Changing a nanobody against a fly C-type lectin domain

The target was a C-type lectin domain-containing protein from calyptrate flies: MAGSLFNFKWVVILLAIIKVTKGTPHDKWQKVDEAGKIFIEQEQKFTWFEANNECAVRNMTLIAVDTFEKNQVIDSLLRKKFHVSPNLWIGGSDLDQEGKFIWTSTGKMFDFTNWQHQQPDNSKNEGHCVHYRINSDFEWNNAPCWRKMGFICEEN

The starting binder was this nanobody: QVQLVESGGGLVQAGGSLRLSCAASGFWSSIKFLHWYRQAPGKEREWVAAITSKSGSTHYADSVKGRFTISRDNAKNTVYLQMNSLKPEDTAVYYCNVLRRIPGRGLKSYWGQGTQVTVSA

Here is the predicted structure of the unmutated complex.
């Protein structure tokens, strides 16, 4: 190994890596042109109810992916950030009426959808909350709202 | 403006019961979700239970399933948490939380000041 000059370059690189790896807030914030800011929490430690509150304290809401165009933008963003789809809560549920999915932020029923094949199903009658499903090519599933996942917020 | 006032906390022996209440003033009809959270000393606040305002469906953290029951009384604008078979691990400040839908603005979160629950061994 080269002497002190090589070691200095490694030290600088390590310090930059350390700054990035402390979970910097701007790694979780994404600006989506005319759609506004997006916040992505990838840590799998939030129920759907907790995720709603995490968005609300940031003056945001769980994302409503309610149009084809919005889906195209969000899909592109997620594929740039993640090699494989992770579990991420979004703002849809049928908690008000079984089988009738609505976007919590607007109260409007789902029209556009991006369900994984054969979804939604309601195995054990507990799958009320909508998420991007792990290893699903960035498609949606419904799951029990108490499961721990990451989440996506959108600007209000 | 929503105000949330919790009551019913106190000191109780392990195995005992307490009933928490959270009275809401203001716009009850726009509330979507009513929650109980708790925060033990030195820990992050954690979700305990939820009840939806429209369907009344109830949801619980695994640590409290079968012991705690969330309920509501729409006539009194009040949400309750019945806590049975209490354990020392349930010692925490319990917070009432509501998520209110604001048309065109998404959800807004409101918190009470909390009520202390202490479970002695």
């Amino acid at each position: 190994m080269a002497g002190s000059l090589f070691n200095f370059k490694w030290v600088v690189i390590l310090l930059a890596i350390i700054k990035v790896t402390k979970g910097t807030p701007h790694d979780k914030w994404q600006k989506v042109d005319e759609a506004g800011k997006i916040f992505i929490e990838q840590e799998q430690k939030f129920t759907w109810f907790e995720a709603n509150n995490e968005c609300a304290v940031r003056n945001m809401t769980l994302i409503a992916v309610d149009t084809f165009e919005k889906n195209q933008v969000i899909d592109s963003l997620l594929r740039k950030k993640f090699h494989v789809s992770p579990n991420l809560w979004i703002g849809g549920s049928d908690l008000d009426q079984e089988g009738k999915f609505i976007w919590t932020s607007t109260g409007k029923m789902f029209d556009f959808t991006n369900w994984q094949h054969q979804q939604p199903d309601n195995s054990k009658n507990e799958g009320h909350c909508v998420h991007y499903r792990i290893n699903s090519d960035f498609e949606w599933n419904n799951a029990p709202c108490w499961r721990k996942m990451g989440f996506i917020c959108e600007e209000n | 403006q929503v105000q949330l006032v919790e009551s019913g906390g106190g000191l109780v022996q392990a195995g005992g019961s307490l009933r928490l209440s959270c009275a809401a003033s203001g716009f009850w009809s726009s509330i979507k979700f009513l929650h109980w959270y708790r925060q033990a000393p030195g820990k992050e606040r954690e979700w305990v239970a939820a009840i939806t305002s429209k369907s009344g469906s109830t949801h619980y953290a695994d640590s409290v399933k079968g012991r705690f029951t969330i309920s509501r009384d729409n006539a009194k604008n009040t949400v309750y948490l019945q806590m049975n078979s209490l354990k020392p691990e349930d010692t925490a400040v319990y917070y009432c939380n509501v998520l209110r839908r604001i048309p065109g603005r998404g959800l807004k979160s409101y918190w009470g000041q909390g009520t202390q629950v202490t479970v002695s061994a």

Residues are numbered sequentially along each chain, not by an antibody scheme. The site comprised a target helix bearing W48, F49, E50, N52 and N53, and loops bearing L95, D96, T104 and N156. The nanobody met it with all three CDR loops and part of its framework. All structures and outcomes here were predicted computationally, and none was tested experimentally. Each variant was made from the working design, meaning the best binder so far.

The first variant changed S to H at position 55 in CDR2 and L to V at position 107 in CDR3. The serine had hydrogen-bonded to the backbone of target L95 and touched D96, while the leucine lay against target T104. The prediction was a worse binder. The valine still reached T104, but the histidine bonded to D96 instead of L95, a possibly unfavorable trade.

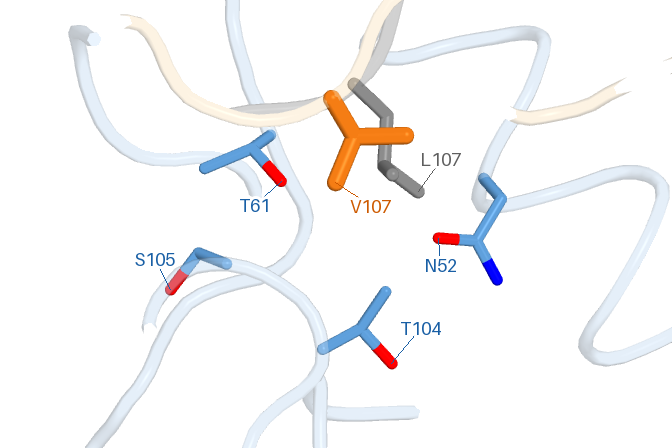
L to V at position 107 near target T104 and S105, with the old side chain gray, the new one orange and target residues blue. These views use one predicted model apiece and draw its polar contacts as dashes; the description keeps to bonds found in a majority of the models.

Next came K to V at position 32 in CDR1, where the lysine had formed a salt bridge with target D96. This was a probable improvement, and it became the working design. The valine only grazed target T104, but binder R101 settled against target S105 and T106. Exposed salt bridges often contribute little because water competes for both charges, so a better seated CDR3 may have outweighed the loss.

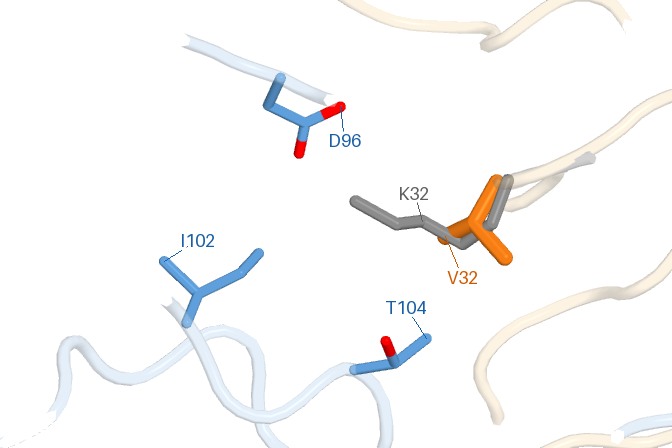
K to V at position 32, with target D96, I102 and T104.

The serine bonded to target L95 was then changed alone, S to D at position 55. This was expected to make binding much weaker. The aspartate lost that backbone bond and put a negative charge beside target D96, which probably repelled it.

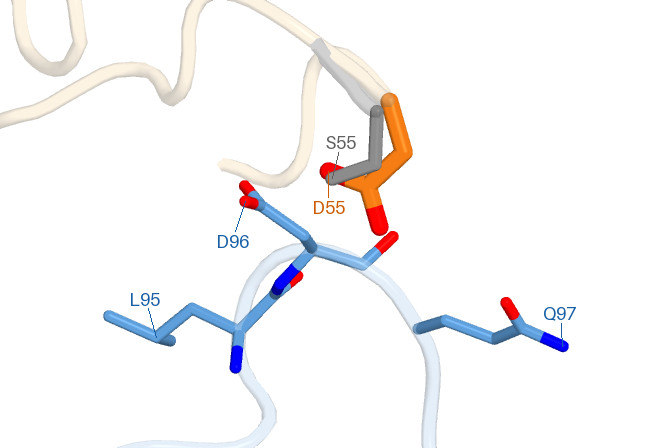
S to D at position 55, with target L95, D96 and Q97.

In CDR3, S to Y at position 109 replaced a hydrogen-bond partner of target N53. The predicted effect on binding was a large reduction. The tyrosine rested on target A56 without bonding to N53, and binder S55 lost its bond to target L95. The bulky ring may have shifted the whole nanobody.

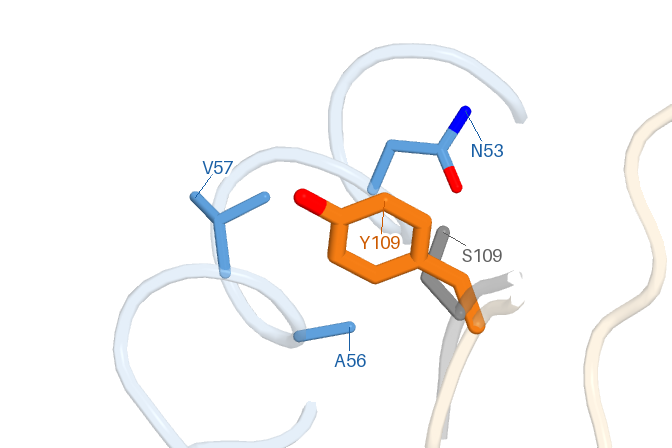
S to Y at position 109, with target N53, A56 and V57.

Another variant combined A to L at position 50 in CDR2 with G to A at position 106 in CDR3. The original alanine had touched target F49, and the glycine had skimmed target T61, S105 and N156. Binding would probably be about the same. The leucine reached target L95 as well as F49, and the new alanine met N156, but lost contacts with target T47, E50 and T104 may have offset this.

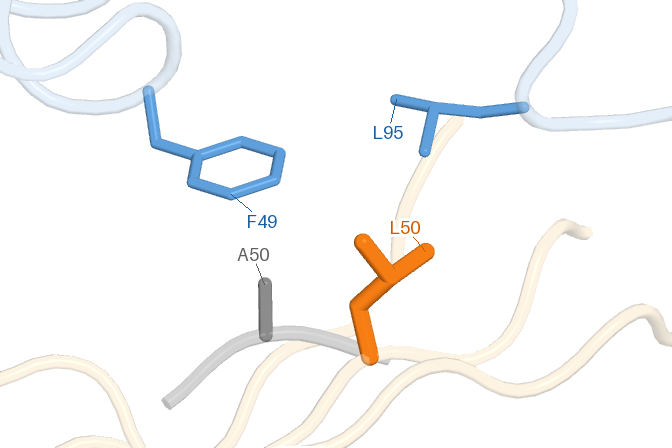
A to L at position 50, with target F49 and L95.

S to K at position 55 was paired with R to E at position 101 in CDR3. The serine had bonded to target L95, and the arginine to the backbone of target T104 while lying along S105 and T106. The model gave a far worse binder. The lysine touched target D96 without a salt bridge, and the glutamate scarcely reached S105. Losing either backbone bond could have contributed.

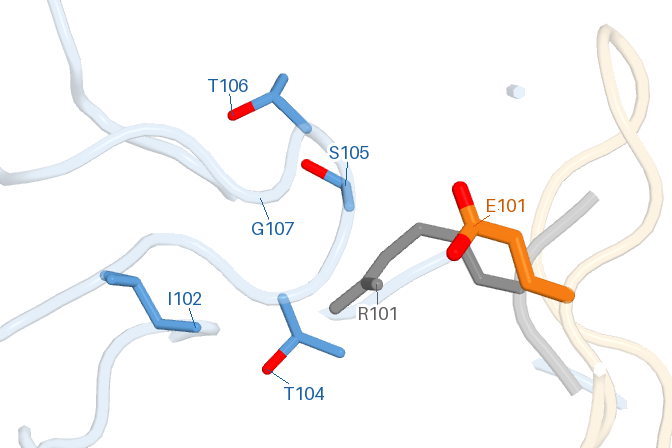
R to E at position 101, with target T104, S105 and T106.

Then came T to V at position 52 in CDR2 and R to E at position 105 in CDR3. The threonine had rested on target L95, and the arginine's backbone had bonded to target N156. The pair was a probable improvement, and both joined V32 in the working design. The contacts stayed the same, so they did not explain the gain. Valine resembles threonine without the hydroxyl and may suit a leucine neighbor better, but neither change was isolated.

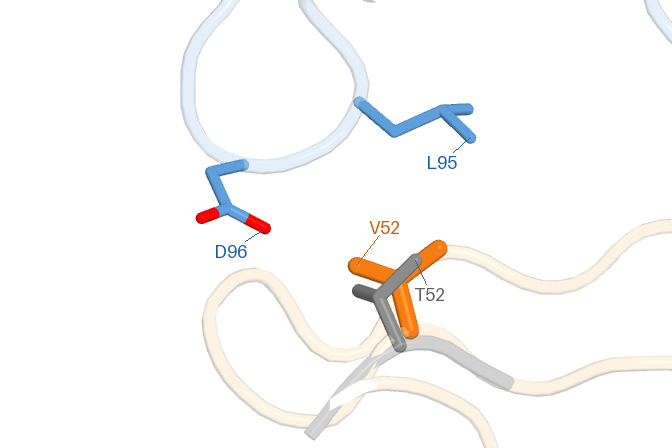
T to V at position 52, with target L95 and D96.

The following variant carried K to D at position 54 in CDR2 and G to Q at position 106. The lysine had leaned on target D96, while the glycine made only glancing contacts. Together the changes were expected to weaken binding. The glutamine bonded to the backbone of target N59, but binder E105 lost its bond to target N156. The aspartate also sat near D96, making repulsion a plausible contributor.

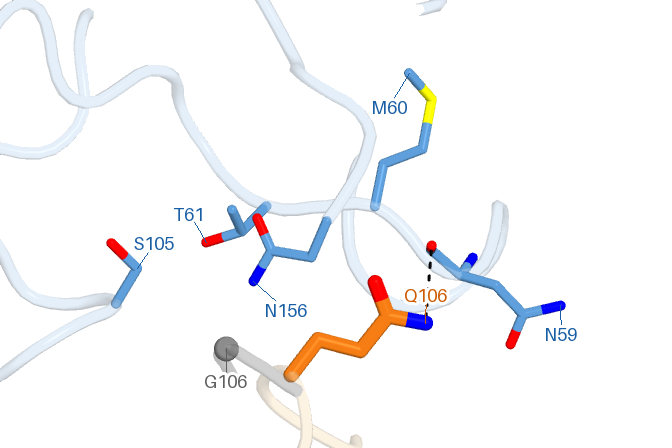
G to Q at position 106, with target N59 and N156.

S to D at position 57 in CDR2 came with N to D at position 97 in CDR3. The serine had brushed target L95, and the asparagine had hydrogen-bonded to target N53. The computed effect was a large reduction in binding. Binder D57 remained marginal, while binder D97 lost the N53 bond. A charge left without a partner inside an interface is costly, which may have mattered here.

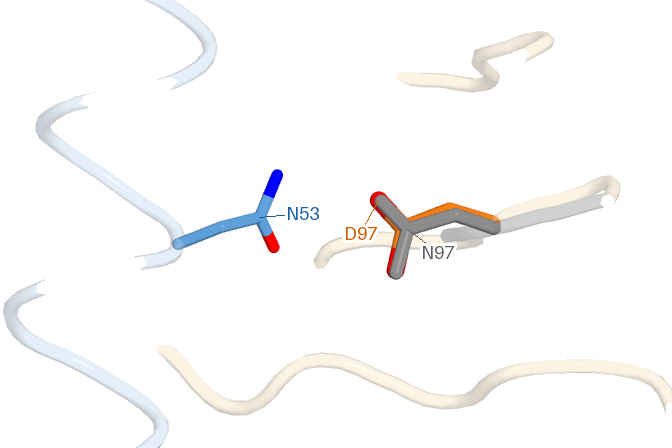
N to D at position 97, with target N53.

E to L at position 105 altered the residue whose backbone bonded to target N156. Binding would probably be unaffected. The leucine kept the bond, which needed no particular side chain.

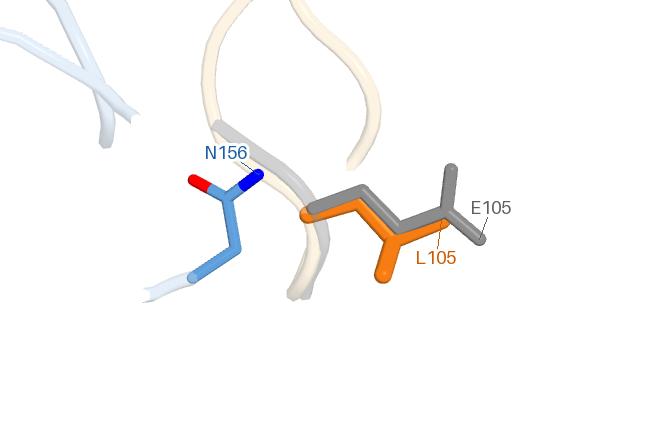
E to L at position 105, with target N156.

E to D at position 105 shortened the same glutamate while keeping its charge. The prediction was essentially no change in binding. The backbone bond to target N156 persisted, suggesting that side-chain length mattered little here.

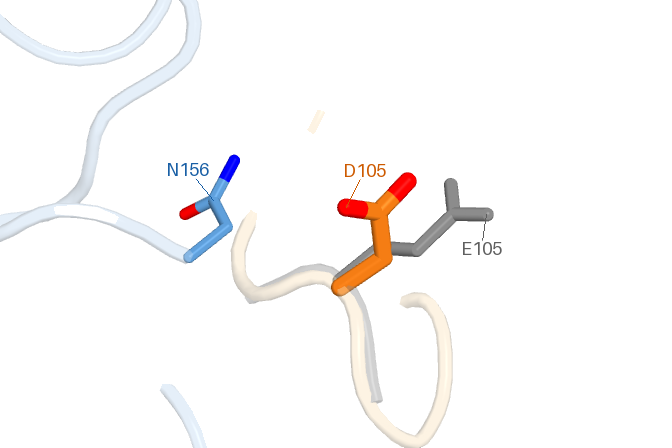
E to D at position 105, with target N156.

S to R at position 55 was tried with L to D at position 99 in CDR3. The serine had bonded to target L95, and the leucine had covered target N52. The result was a probable impairment. The arginine gained a salt bridge with target E98 but lacked the L95 bond. The aspartate found no stable partner, and binder Y37 and N97 lost their bonds to target N53, suggesting a loosened hold on the helix.

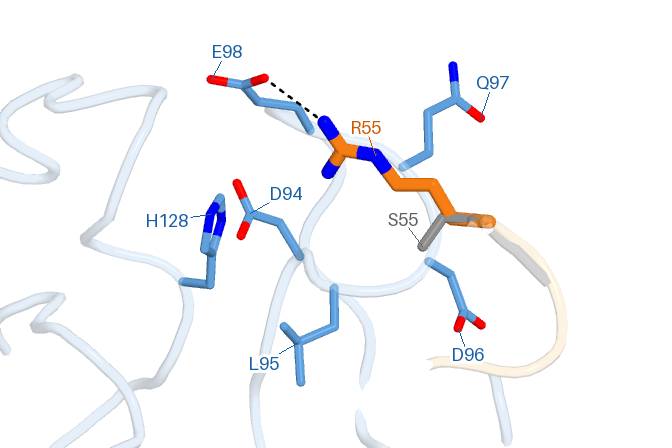
S to R at position 55, with the old binder overlaid on the new pose near target L95, D96 and E98.

In CDR2, H to K at position 59 replaced a ring lying against target F49 and L95. This was expected to leave binding much as it was. The lysine kept only the F49 contact, so touching L95 from here seemed dispensable.

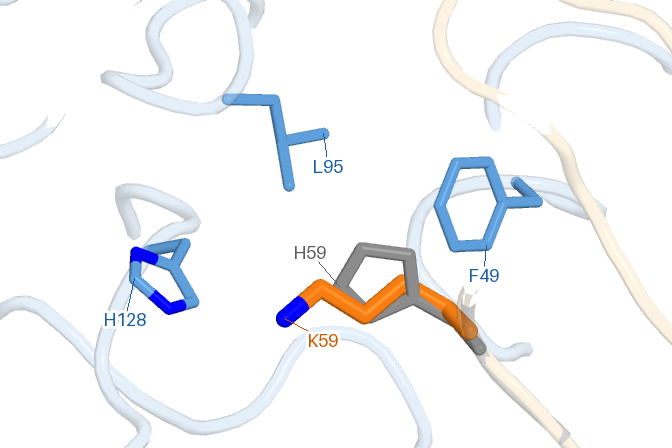
H to K at position 59, with target F49, L95 and H128.

S to L at position 55 and E to S at position 105 changed the residues bonded to target L95 and N156, respectively. The modelled effect on binding was a reduction. The N156 bond survived, but the leucine, lacking a hydroxyl, only brushed target L95 and D96. Given the tolerance at position 105, position 55 was the likelier cause.

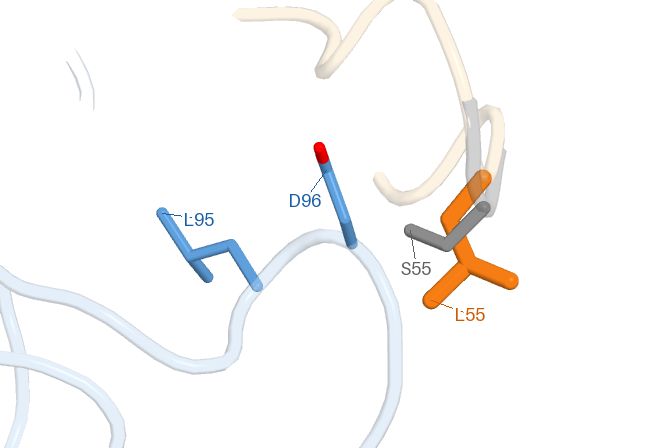
S to L at position 55, with target L95 and D96.

H to V at position 35 in CDR1 accompanied R to H at position 101. The original histidine had pressed against target F49, and the arginine had held the target loop from T104 to T106. Binding would probably be severely compromised. The model could not place this variant reliably, so its contacts offered no explanation.

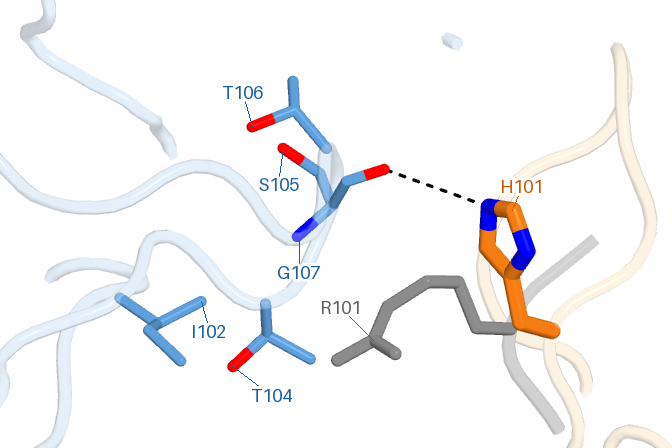
R to H at position 101, with target T104, S105 and T106.

R to E at position 100 in CDR3 was combined with E to R at position 105. The former position had no consistent target contact, and the latter bonded through its backbone to target N156. The prediction was no real change in binding, and both positions kept their roles. That the starting arginine could return hinted that binder V52 lay behind the earlier gain, though the accompanying change left this uncertain.

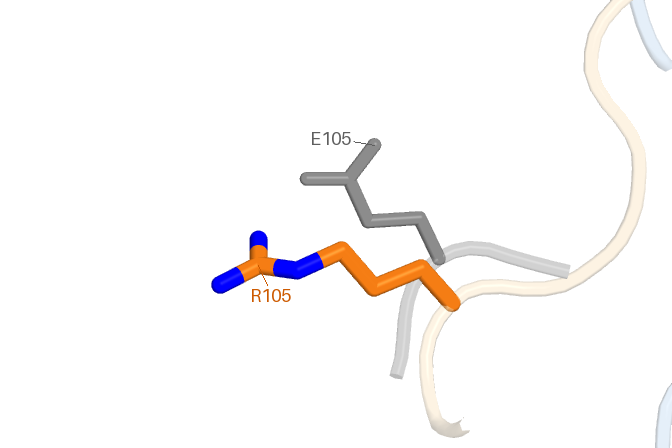
E to R at position 105, with the old binder overlaid on the new pose and no target residue near enough to draw.

R to N at position 101 and L to M at position 107 both changed residues touching target T104. This was probably a wash. The asparagine bonded to the backbones of target T104 and S105. The methionine stayed on T104 and made a backbone bond to target N156 as binder E105 lost its own, so similar contacts apparently replaced the old ones.

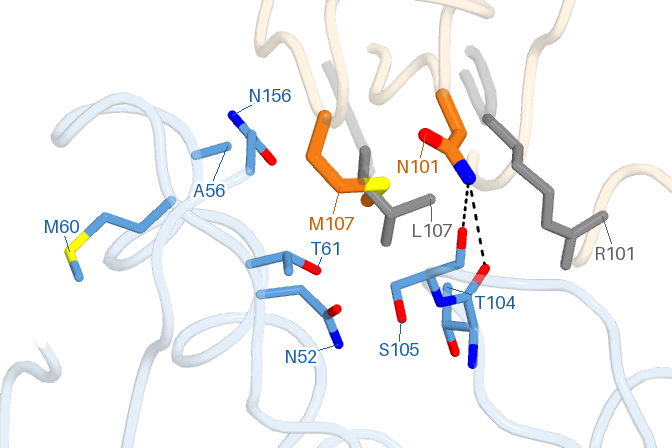
L to M at position 107 and R to N at position 101, with target T104, S105 and N156.

The best design overall carried K to V at position 32, T to V at position 52 and R to E at position 105. It had a confidently modelled interface and was predicted to bind far better than the starting nanobody: QVQLVESGGGLVQAGGSLRLSCAASGFWSSIVFLHWYRQAPGKEREWVAAIVSKSGSTHYADSVKGRFTISRDNAKNTVYLQMNSLKPEDTAVYYCNVLRRIPGEGLKSYWGQGTQVTVSA

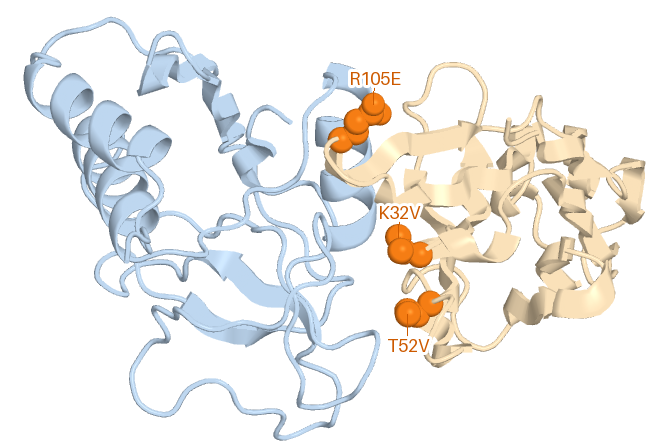
The final complex, with the target pale blue, the binder pale orange and the changed side chains as orange spheres.

Against this target, the predictions favor aromatic and nonpolar cover over target F49 and L95, supplied by binder F33, H35, W47, A50, V52 and H59, though F33 and W47 were never varied. Around that patch they favor neutral hydrogen-bonding side chains: binder Y37, N97 and a small S109 for target N53, and binder S55 for the backbone of target L95. Every variant that replaced S55 fared worse. They also favor valine over lysine at binder position 32, and appear to prefer leucine at 99 and a side chain at 101 that can bond to the target T104 backbone, such as arginine or asparagine. Binder position 105 is permissive. The predictions argue against acidic residues near target D96, bulk at binder position 109 and, less certainly, aspartate at binder positions 97 and 99 facing the helix.